Designing a minibinder against a loop-rich site on a bacterial quinone oxidoreductase

A protein surface that mixes aromatic rings with backbone polar groups and lysines poses a double problem. A binder has to cover the nonpolar atoms while offering hydrogen bonds to the polar groups from which it displaces water. The site studied here, formed from helices, loops and a short stretch of strand on FMN-dependent NADH:quinone oxidoreductase 2 of Clostridium perfringens, was of this kind. All structures and outcomes described below were computed, and remain plausible but untested predictions.

The target sequence was: MSKVLYVKANIKNEGESRTFKVSDSFVEEYKKNNPEDEIITLDLYKENIDFLRVDDLGKLFGTKDEESKNNSILKYAYQFADADKYIIAAPMWNISFPAILKAYIDYVSVSGITFKYTAEGPVGLLNNKKAVHIVSRGGGYDNSPYEMGDRYLRTILGFFGIKDIETIAIDNLDVMGVNVKEKVEEGIEKAISLAKKF

The starting design, a 76-residue minibinder with four helices, was: SAEIRRRALEALELVRGVLELTGDQRARDYFELIERKYRSGEIGDAEFLKLLNGIVESFPDAAEAVRERWERERRQ

Structure prediction before any mutation:
């Protein structure tokens, strides 16, 4: 039985989000093929996640006991580390992703939980995990130097030790003359195919 | 108490070593906050020690590496 963390970062609701049409289809197919697995859905805009301030840092760097493990910040790091698989869904915003996803990453990037420091430098603590990044983009960004969202996610997940990372990108959604429904359907087909072997 | 202050000074030196070794900027920002509070008298010796130990406990391998470095330097 695997535990899957489904992270959603879009201000639009399910019916309005092209990204979520694809990512929800991935999750639905995954559930069909893995009915005993637990899926935890984390809609970041419905969470009490904010930008860390200096007064918040004591929650990250205090004593780690049962009370502190459930504090408003560390609970996300422990939830992240406890998962076996990750589905991260967000639109491309400003070459990257919505800022709330970075705020979430700041919450889960915790020494002693997702990575650690040794005498030889940092080492990731999350081994034998896999992730899929599902992203919608207005233009075409395949192999583009202006794509920094997937690059960053792969880098930070790799820093945690997560090396098995797939990307499903739905490009050109705002290009004149593009059939948006067809592009979303293509993304859904990719999502279903990958979900069967995820 | 003099014992608590002594332990706080030991923890302080260990935290400085940990911050130097790790380069963790968020931990440094937190350390600077609690250091300012201690210098201003907002927190006393016992609370300062507790908060310093929290930092050390967040970096146990780094703390061990700092202690091992100090042991090697004393033997030389």
């Amino acid at each position: 039985m695997s535990k899957v963390l489904y992270v959603k970062a879009n201000i639009k609701n399910e019916g309005e989000s092209r990204t979520f049409k694809v990512s929800d289809s991935f999750v639905e197919e995954y559930k069909k093929n893995n009915p005993e697995d637990e899926i935890i859905t984390l809609d970041l805009y419905k969470e009490n996640i904010d930008f860390l301030r200096v007064d918040d840092l004591g929650k990250l760097f205090g004593t780690k006991d049962e009370e502190s493990k459930n504090n408003s910040i560390l609970k996300y790091a422990y939830q992240f580390a406890d998962a076996d698989k990750y589905i991260i869904a967000a639109p491309m915003w400003n070459i990257s992703f919505p800022a709330i996803l970075k705020a979430y990453i700041d919450y889960v990037s915790v020494s002693g939980i997702t990575f650690k420091y040794t005498a030889e430098g940092p080492v990731g603590l999350l081994n034998n995990k896999k992730a899929v990044h599902i992203v919608s983009r207005g233009g075409g960004y395949d192999n583009s130097p202006y794509e920094m969202g997937d690059r960053y996610l792969r880098t930070i997940l790799g820093f945690f030790g997560i090396k098995d990372i797939e990307t499903i990108a739905i490009d050109n959604l705002d290009v004149m003359g593009v059939n948006v429904k067809e592009k979303v359907e293509e993304g859904i087909e990719k999502a279903i195919s990958l979900a069967k072997k995820f | 108490s003099a014992e608590i202050r002594r332990r706080a000074l030991e923890a302080l030196e260990l935290v400085r070593g940990v911050l130097e070794l790790t380069g963790d900027q968020r931990a440094r920002d937190y350390f600077e906050l609690i250091e300012r509070k201690y210098r201003s008298g907002e927190i006393g010796d016992a609370e300062f020690l507790k908060l310093l130990n929290g930092i050390v406990e967040s970096f146990p391998d780094a703390a061990e590496a700092v202690r091992e470095r100090w042991e090697r330097e004393r033997r030389q």

At the outset, the binder's Arg26, Ala27, Tyr30, Ser58 and Phe59 surrounded the target's Phe61, and its Ile55 made a main-chain hydrogen bond with that residue. The binder's Thr22, Asp24 and Phe59 met the target's Tyr117, while its Asp61 formed a salt bridge with the target's Lys116. A script chose the mutations, and each candidate was built on and compared with the working design, meaning the best found up to that point.

In models of the complex, the candidate carrying A11R, L33I and F59M bound less favorably than the starting design. Binder position 11 had no steady contact in either form, and Ile33 lay against the target's Val54 as leucine had. In the binder's loop, however, Met59 kept the target's Phe61 but lost Ser111 and Tyr117, and the neighboring Ser58 lost its hydrogen bonds. A ring spanning both target aromatics may have been missed, although the mutations were not tested separately.

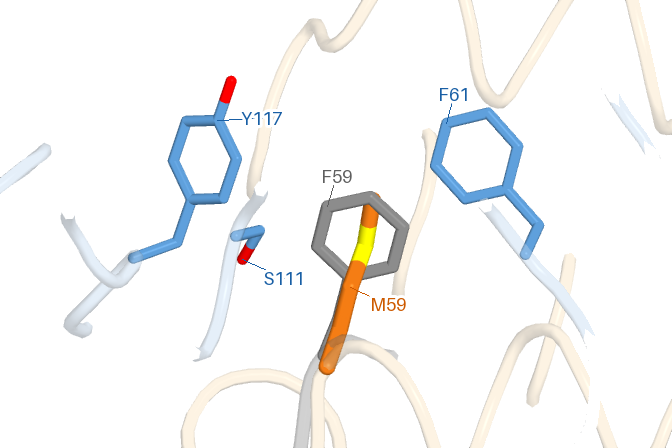
F59M is shown with the old side chain in gray, the new one in orange, and the target's Phe61, Ser111 and Tyr117 in blue. These views use one predicted model apiece and draw its polar contacts as dashes; the text follows the consensus of the predictions, so the two can differ.

For predicted binding, S58W was beneficial, and this candidate became the working design. Serine, in the third helix, had touched the target's Phe61 and hydrogen-bonded to Lys64. Tryptophan packed against the target's Phe61, Lys64, Leu74, Val110 and Ile113, added a hydrogen bond to the Gly62 backbone, and kept the main-chain bond to Ser111. The binder's Glu57 also shifted from the target's Thr63 to Lys64. An indole offers both a broad nonpolar face and a hydrogen-bond donor, and either could have helped.

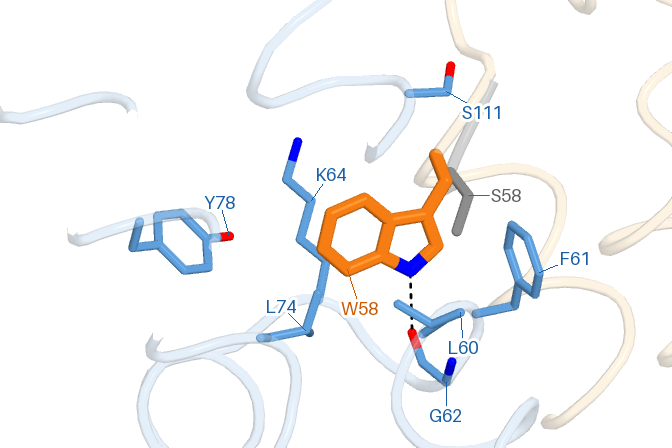
S58W is shown among target residues including Phe61, Gly62, Lys64, Leu74 and Ser111.

Taken on its own, A27F appeared to disfavor binding in the model. This second-helix position contacted the target's Phe61 before and after, so the ring found no new partner. Despite gains at the target's Lys116 and Ala119, the binder's Ile55 lost its main-chain bond and Glu57 its packing against the target's Lys64. The rigid ring may have nudged the third helix out of place.

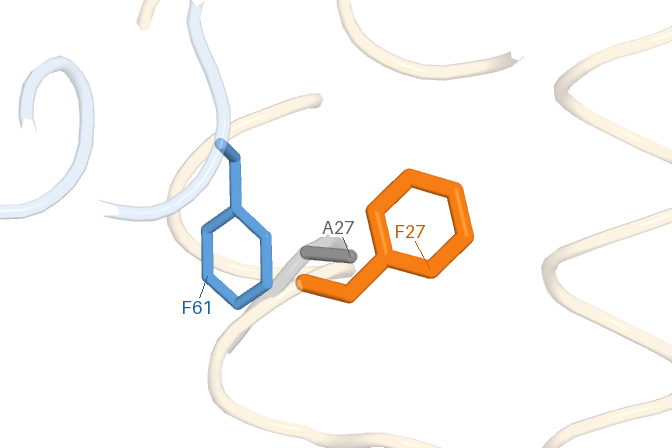
A27F is shown beside the target's Phe61.

The predicted effect of T22Y was to weaken binding. From the first helix, tyrosine retained threonine's contact with the target's Tyr117, reached Thr118, and hydrogen-bonded to the backbones of Thr118 and Ala119. Across the interface, the binder's Ile55 and Trp58 lost their bonds to the target backbone at Phe61 and Gly62. The local gains apparently did not repay those losses.

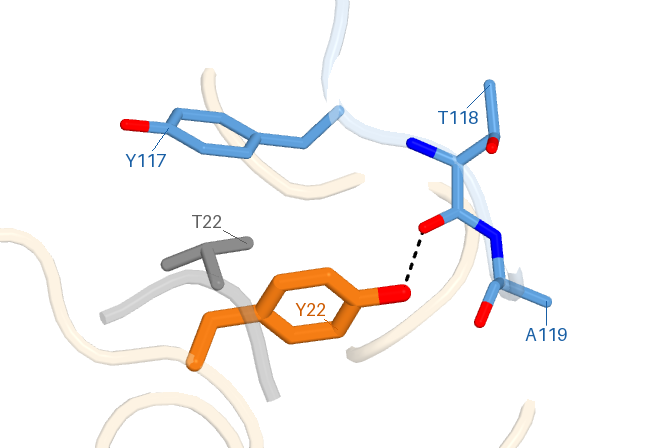
T22Y is shown with the target's Tyr117, Thr118 and Ala119.

When the binder was modified by G54N, its predicted affinity fell sharply. Gly54, in the third helix, had only grazed the target's Phe61, Gly62 and Thr63. The candidate could not be placed reliably on the target, so its contacts were unknown, but the close approach of the helix probably left little room for a side chain.

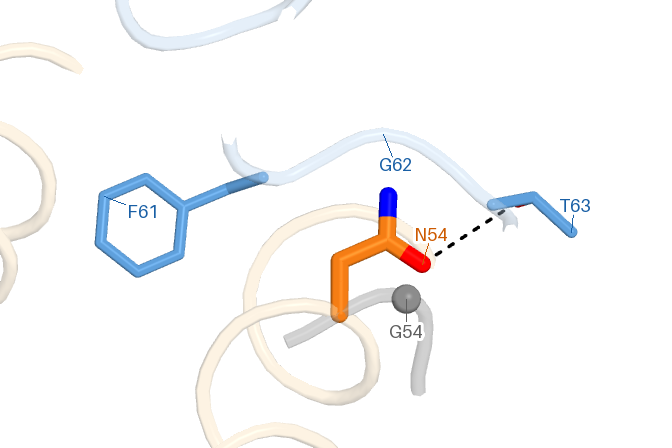
G54N is shown with the target's Phe61, Gly62 and Thr63.

In the modelled complex, the candidate combining L21F, T22D and A65W bound far less favorably than the working design. The binder's Phe21 remained marginal to the target's Ala119, Trp65 made no lasting contact, and Asp22 added a hydrogen bond to the target's Tyr117. A salt bridge appeared between binder Lys37 and target Asp55, but the binder's Asp24 and Arg26 stopped packing against the two target aromatics, and Ile55 lost its main-chain bond. Loosening around these rings was a plausible cause, though no single mutation could be blamed.

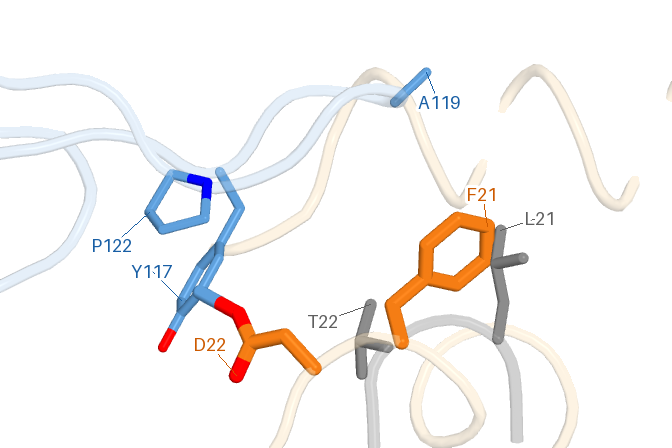
T22D and L21F are shown near the target's Tyr117, Ala119 and Pro122, with the old binder laid onto the new pose.

For computed binding, the combination of T22F, A27H and K50F was very harmful. The original residues had, respectively, lain against the target's Tyr117, lain against Phe61 and brushed Thr63. No dependable arrangement of the new complex emerged. Introducing rings at all these positions may have crowded the interface, but their individual effects were unresolved.

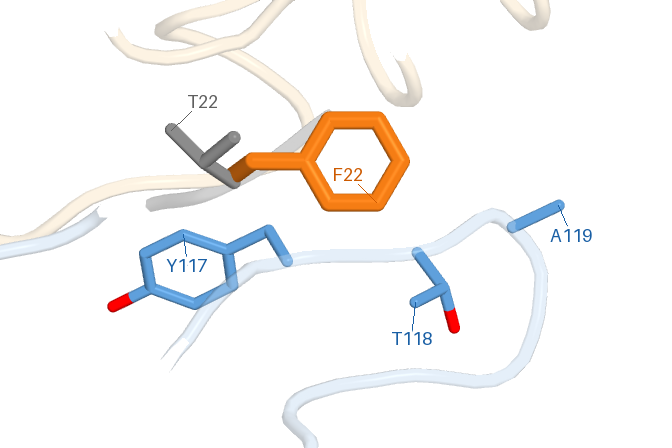
T22F is shown with the target's Tyr117, Thr118 and Ala119.

By itself, W58N appeared roughly neutral for predicted binding, and the working design kept tryptophan. Asparagine gave up the target's Leu74, Val110 and Ile113, but still touched Phe61, hydrogen-bonded to Lys64 and the backbones of Phe61 and Gly62, and preserved the main-chain bond to Ser111. A small amide thus seemed able to make up through polar bonds what it lacked in nonpolar surface.

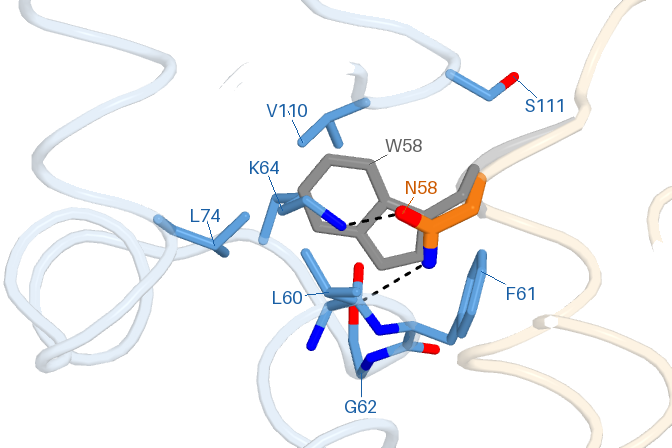
W58N is shown among target residues including Phe61, Gly62, Lys64 and Ser111.

What T22D alone did to modelled binding was to weaken it. Aspartate still rested on the target's Tyr117, but the binder's Asp24 lost both its hydrogen bond and its packing there, and its Leu33 left the target's Val54. A second carboxylate so near Asp24 may have disturbed the loop by repulsion. New packing by the binder's Arg26 and Asp61 evidently did not compensate.

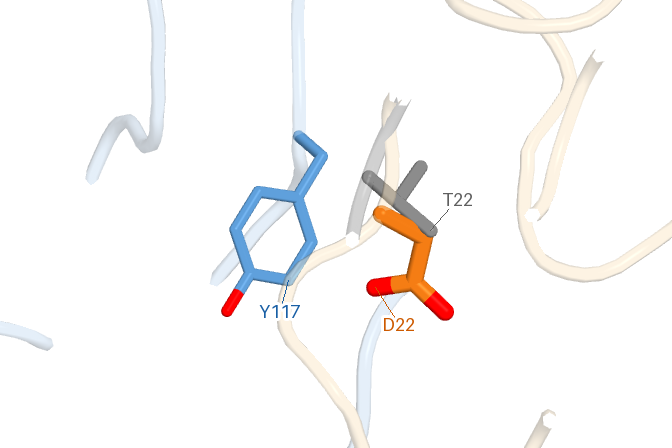
T22D is shown beside the target's Tyr117.

With A27M, E57A and F59L introduced together, predicted affinity held about steady, and the mutations were not retained. The binder's Met27 stayed on the target's Phe61, Ala57 nearly lost touch with the target's Lys64, and Leu59 kept only Tyr117 of its former target partners. The binder's Asp24 lost its earlier contacts with that tyrosine, but the backbones of Gly23 and Asp24 bonded to it instead. Gains and losses may have cancelled, so none of these mutations was shown to be neutral alone.

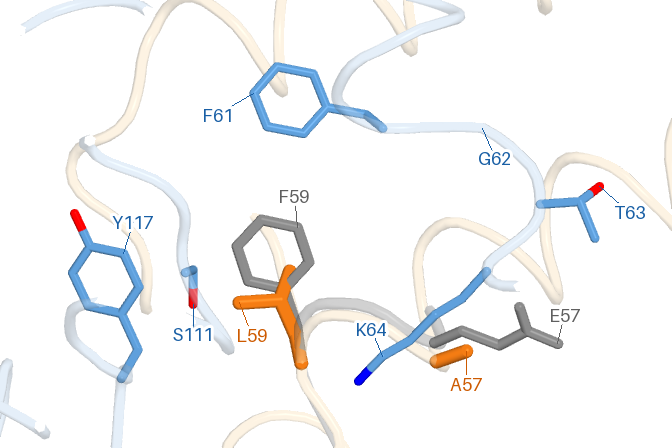
F59L and E57A are shown with target residues including Phe61, Lys64, Ser111 and Tyr117.

In models of the complex, the D24Y candidate bound about as favorably as the working design, which stayed unchanged. At this loop position, tyrosine surrendered aspartate's hydrogen bond to the target's Tyr117 but packed against Phe61, Phe115 and Tyr117. Broader aromatic contact seemed a fair exchange for the polar bond.

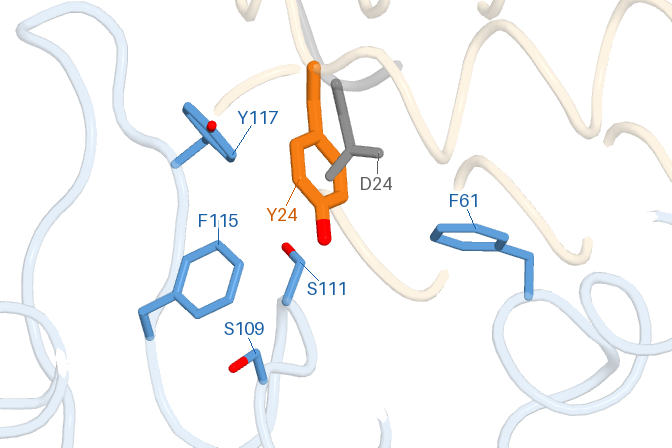
D24Y is shown with target residues including Phe61, Phe115 and Tyr117.

For predicted binding, R26H, Y30I and G54W together were severely harmful, and no trustworthy bound structure was obtained. In the second helix, Arg26 had touched the target's Phe61 and bonded to the backbones of Asp106 and Ser109, while the binder's Tyr30 had covered the target's Leu57, Gly58 and Phe61. Shorter replacements put these contacts at risk, although the G54N result suggested that bulk at position 54 could have been damaging enough alone.

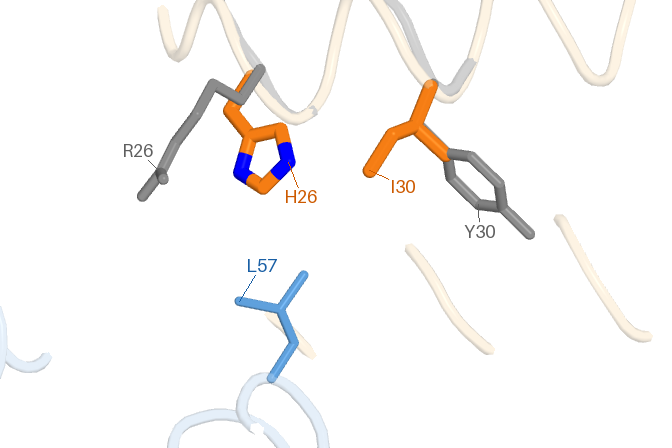
R26H and Y30I are shown near the target's Leu57, with the old binder laid onto the new pose.

Taken alone, R7E appeared to favor binding in the model, and it joined S58W in the working design. Neither arginine nor glutamate at this first-helix position held any steady contact with the target, so the contacts did not explain the gain. The charge reversal might have acted through the binder's own fold or through longer-range electrostatics.

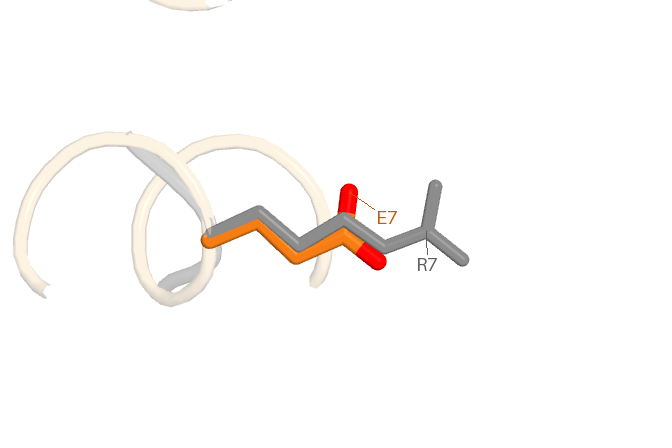
R7E is shown with no target residue near enough to be drawn.

The computed effect of D24M, R26H and A27L was to weaken binding. The binder's Met24 and Leu27 maintained packing against the target's Tyr117 and Phe61, respectively, but methionine could not replace aspartate's hydrogen bond. The binder's His26 touched the target's Leu57 and Phe61 without arginine's bonds to Asp106 and Ser109. A main-chain bond formed at binder Ala62 while that at Ile55 disappeared. The loss of polar anchoring was a likely cause, though it could not be divided among the mutations.

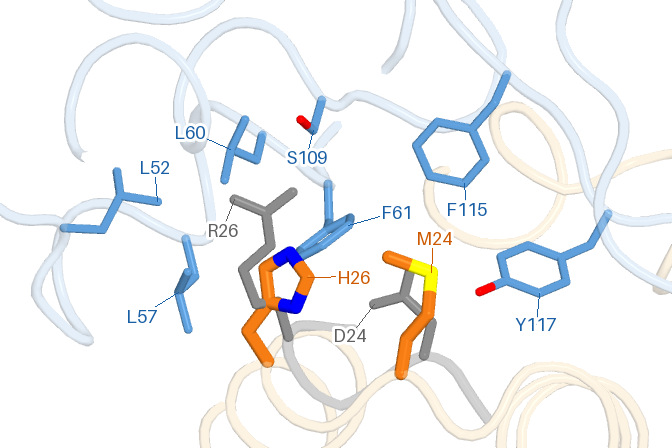
R26H and D24M are shown with target residues including Leu57, Phe61, Ser109 and Tyr117.

When I55W was introduced, the expected affinity dropped steeply, and the binder had no well-defined position on the target. Ile55 had engaged the target's Phe61 through its backbone, which tryptophan could also do in principle. The larger side chain may instead have upset the packing that positioned the third helix.

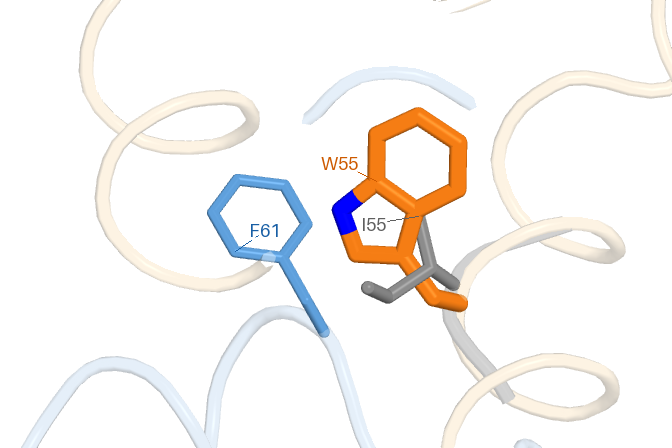
I55W is shown beside the target's Phe61.

In the modelled complex, the candidate bearing P60E, E64Q and W70M bound more favorably than the working design and replaced it. All three positions lay in the fourth helix, and none had persistent target contacts before or after. Replacing proline might have relaxed the backbone between the binder's Phe59 and Asp61, but the contacts offered no explanation, and the benefit could be assigned only to the set.

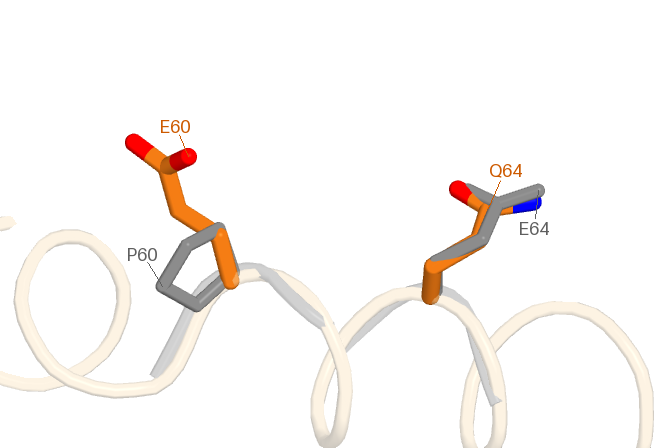
P60E and E64Q are shown with no target residue close enough to appear.

For computed binding, D61E was slightly harmful. The longer side chain in the fourth helix kept its packing and salt bridge with the target's Lys116 and also reached Thr118, but the binder's Ile55 lost its main-chain bond. Accommodating the extra methylene may have shifted the binder a little.

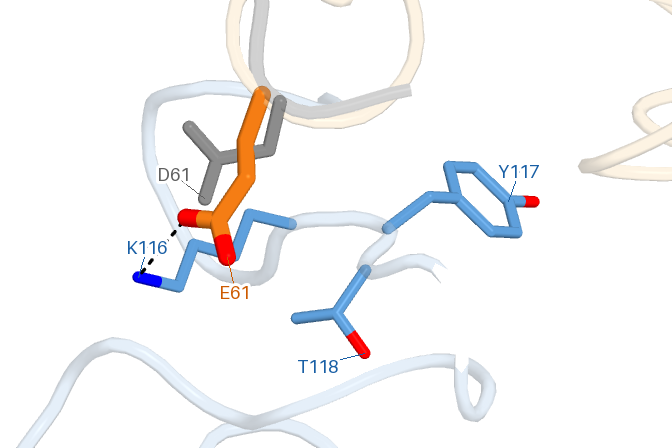
D61E is shown with the target's Lys116, Tyr117 and Thr118.

On its own, D24I appeared strongly to disfavor predicted binding. Isoleucine contacted the target's Phe115 and Tyr117, but offered neither aspartate's hydrogen bond nor the contact with Phe61 that tyrosine had supplied. The binder's Phe59 also parted from the target's Tyr117, and the main-chain bond at binder Ile55 was lost while another appeared at Ala62. Since tyrosine had been tolerated, the branched aliphatic shape was a likelier difficulty than size or loss of charge.

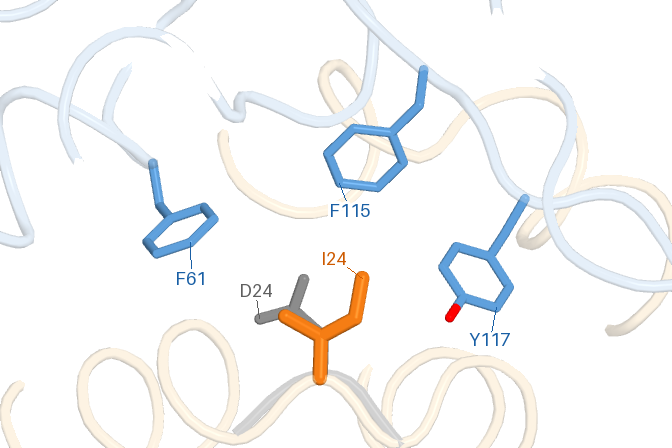
D24I is shown with the target's Phe61, Phe115 and Tyr117.

What the reversion W58S did to modelled binding was to weaken it. Serine bonded to the target's Lys64 and kept the main-chain link to Ser111, but lost tryptophan's packing and its bond to the Gly62 backbone. Because asparagine had also reached Gly62 and had roughly matched tryptophan, serine's shortcoming was probably a matter of polar reach as well as bulk.

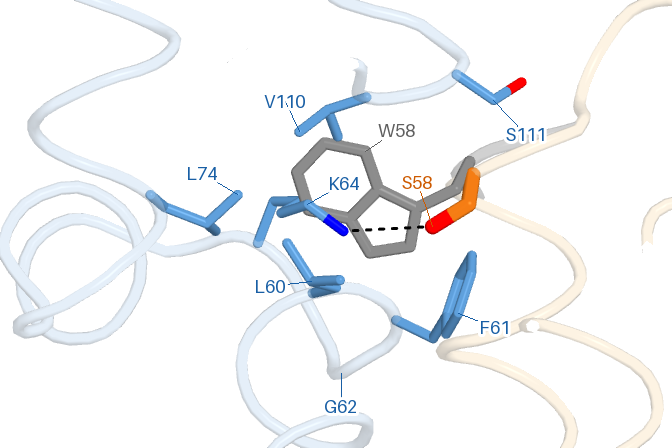
W58S is shown among target residues including Phe61, Gly62, Lys64, Leu74 and Val110.

The best design overall carried R7E, S58W, P60E, E64Q and W70M. It was predicted to bind far more favorably than the starting design, although confidence in its modelled interface was only moderate.

Its sequence was: SAEIRREALEALELVRGVLELTGDQRARDYFELIERKYRSGEIGDAEFLKLLNGIVEWFEDAAQAVRERMERERRQ

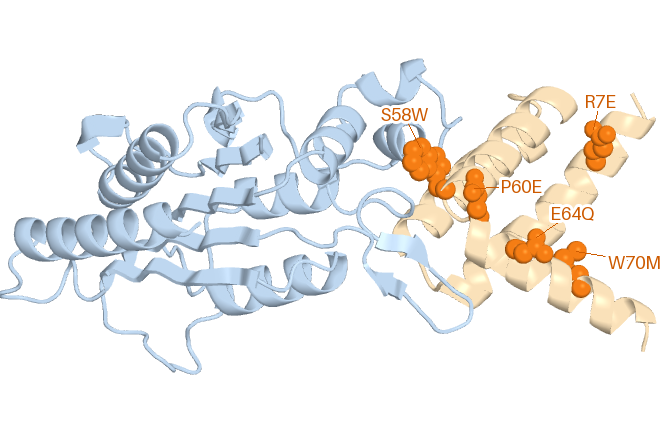
The whole final complex is shown with the target in pale blue, the binder in pale orange, and the side chains that differ from the start as orange spheres.

Taken together, the predictions favored a binder that enclosed the target's Phe61 and Tyr117 while hydrogen-bonding to the nearby backbone. The clearest preference was at binder position 58, for a side chain able to reach the target's Gly62, either tryptophan with its broad packing or asparagine with its additional polar bonds. Position 24 accepted aspartate or tyrosine, while threonine at 22, alanine at 27 and, narrowly, aspartate at 61 outperformed their single replacements. The binder's Arg26, Tyr30 and Phe59 also carried the interface, supplying a long hydrogen-bond donor and aromatic cover, though they were varied only in combinations. Mutations away from the interface, at position 7 and in the fourth helix, helped for reasons that remained unclear.

The predictions disfavored enlarging the binder's Gly54 or Ile55, and placing isoleucine at 24, phenylalanine at 27, or tyrosine or aspartate at 22. Added contacts were a poor guide by themselves, since several less favorable candidates gained them while losing the main-chain hydrogen bond between the binder's Ile55 and the target's Phe61. The models therefore favored keeping the third helix closely seated against that stretch of the target.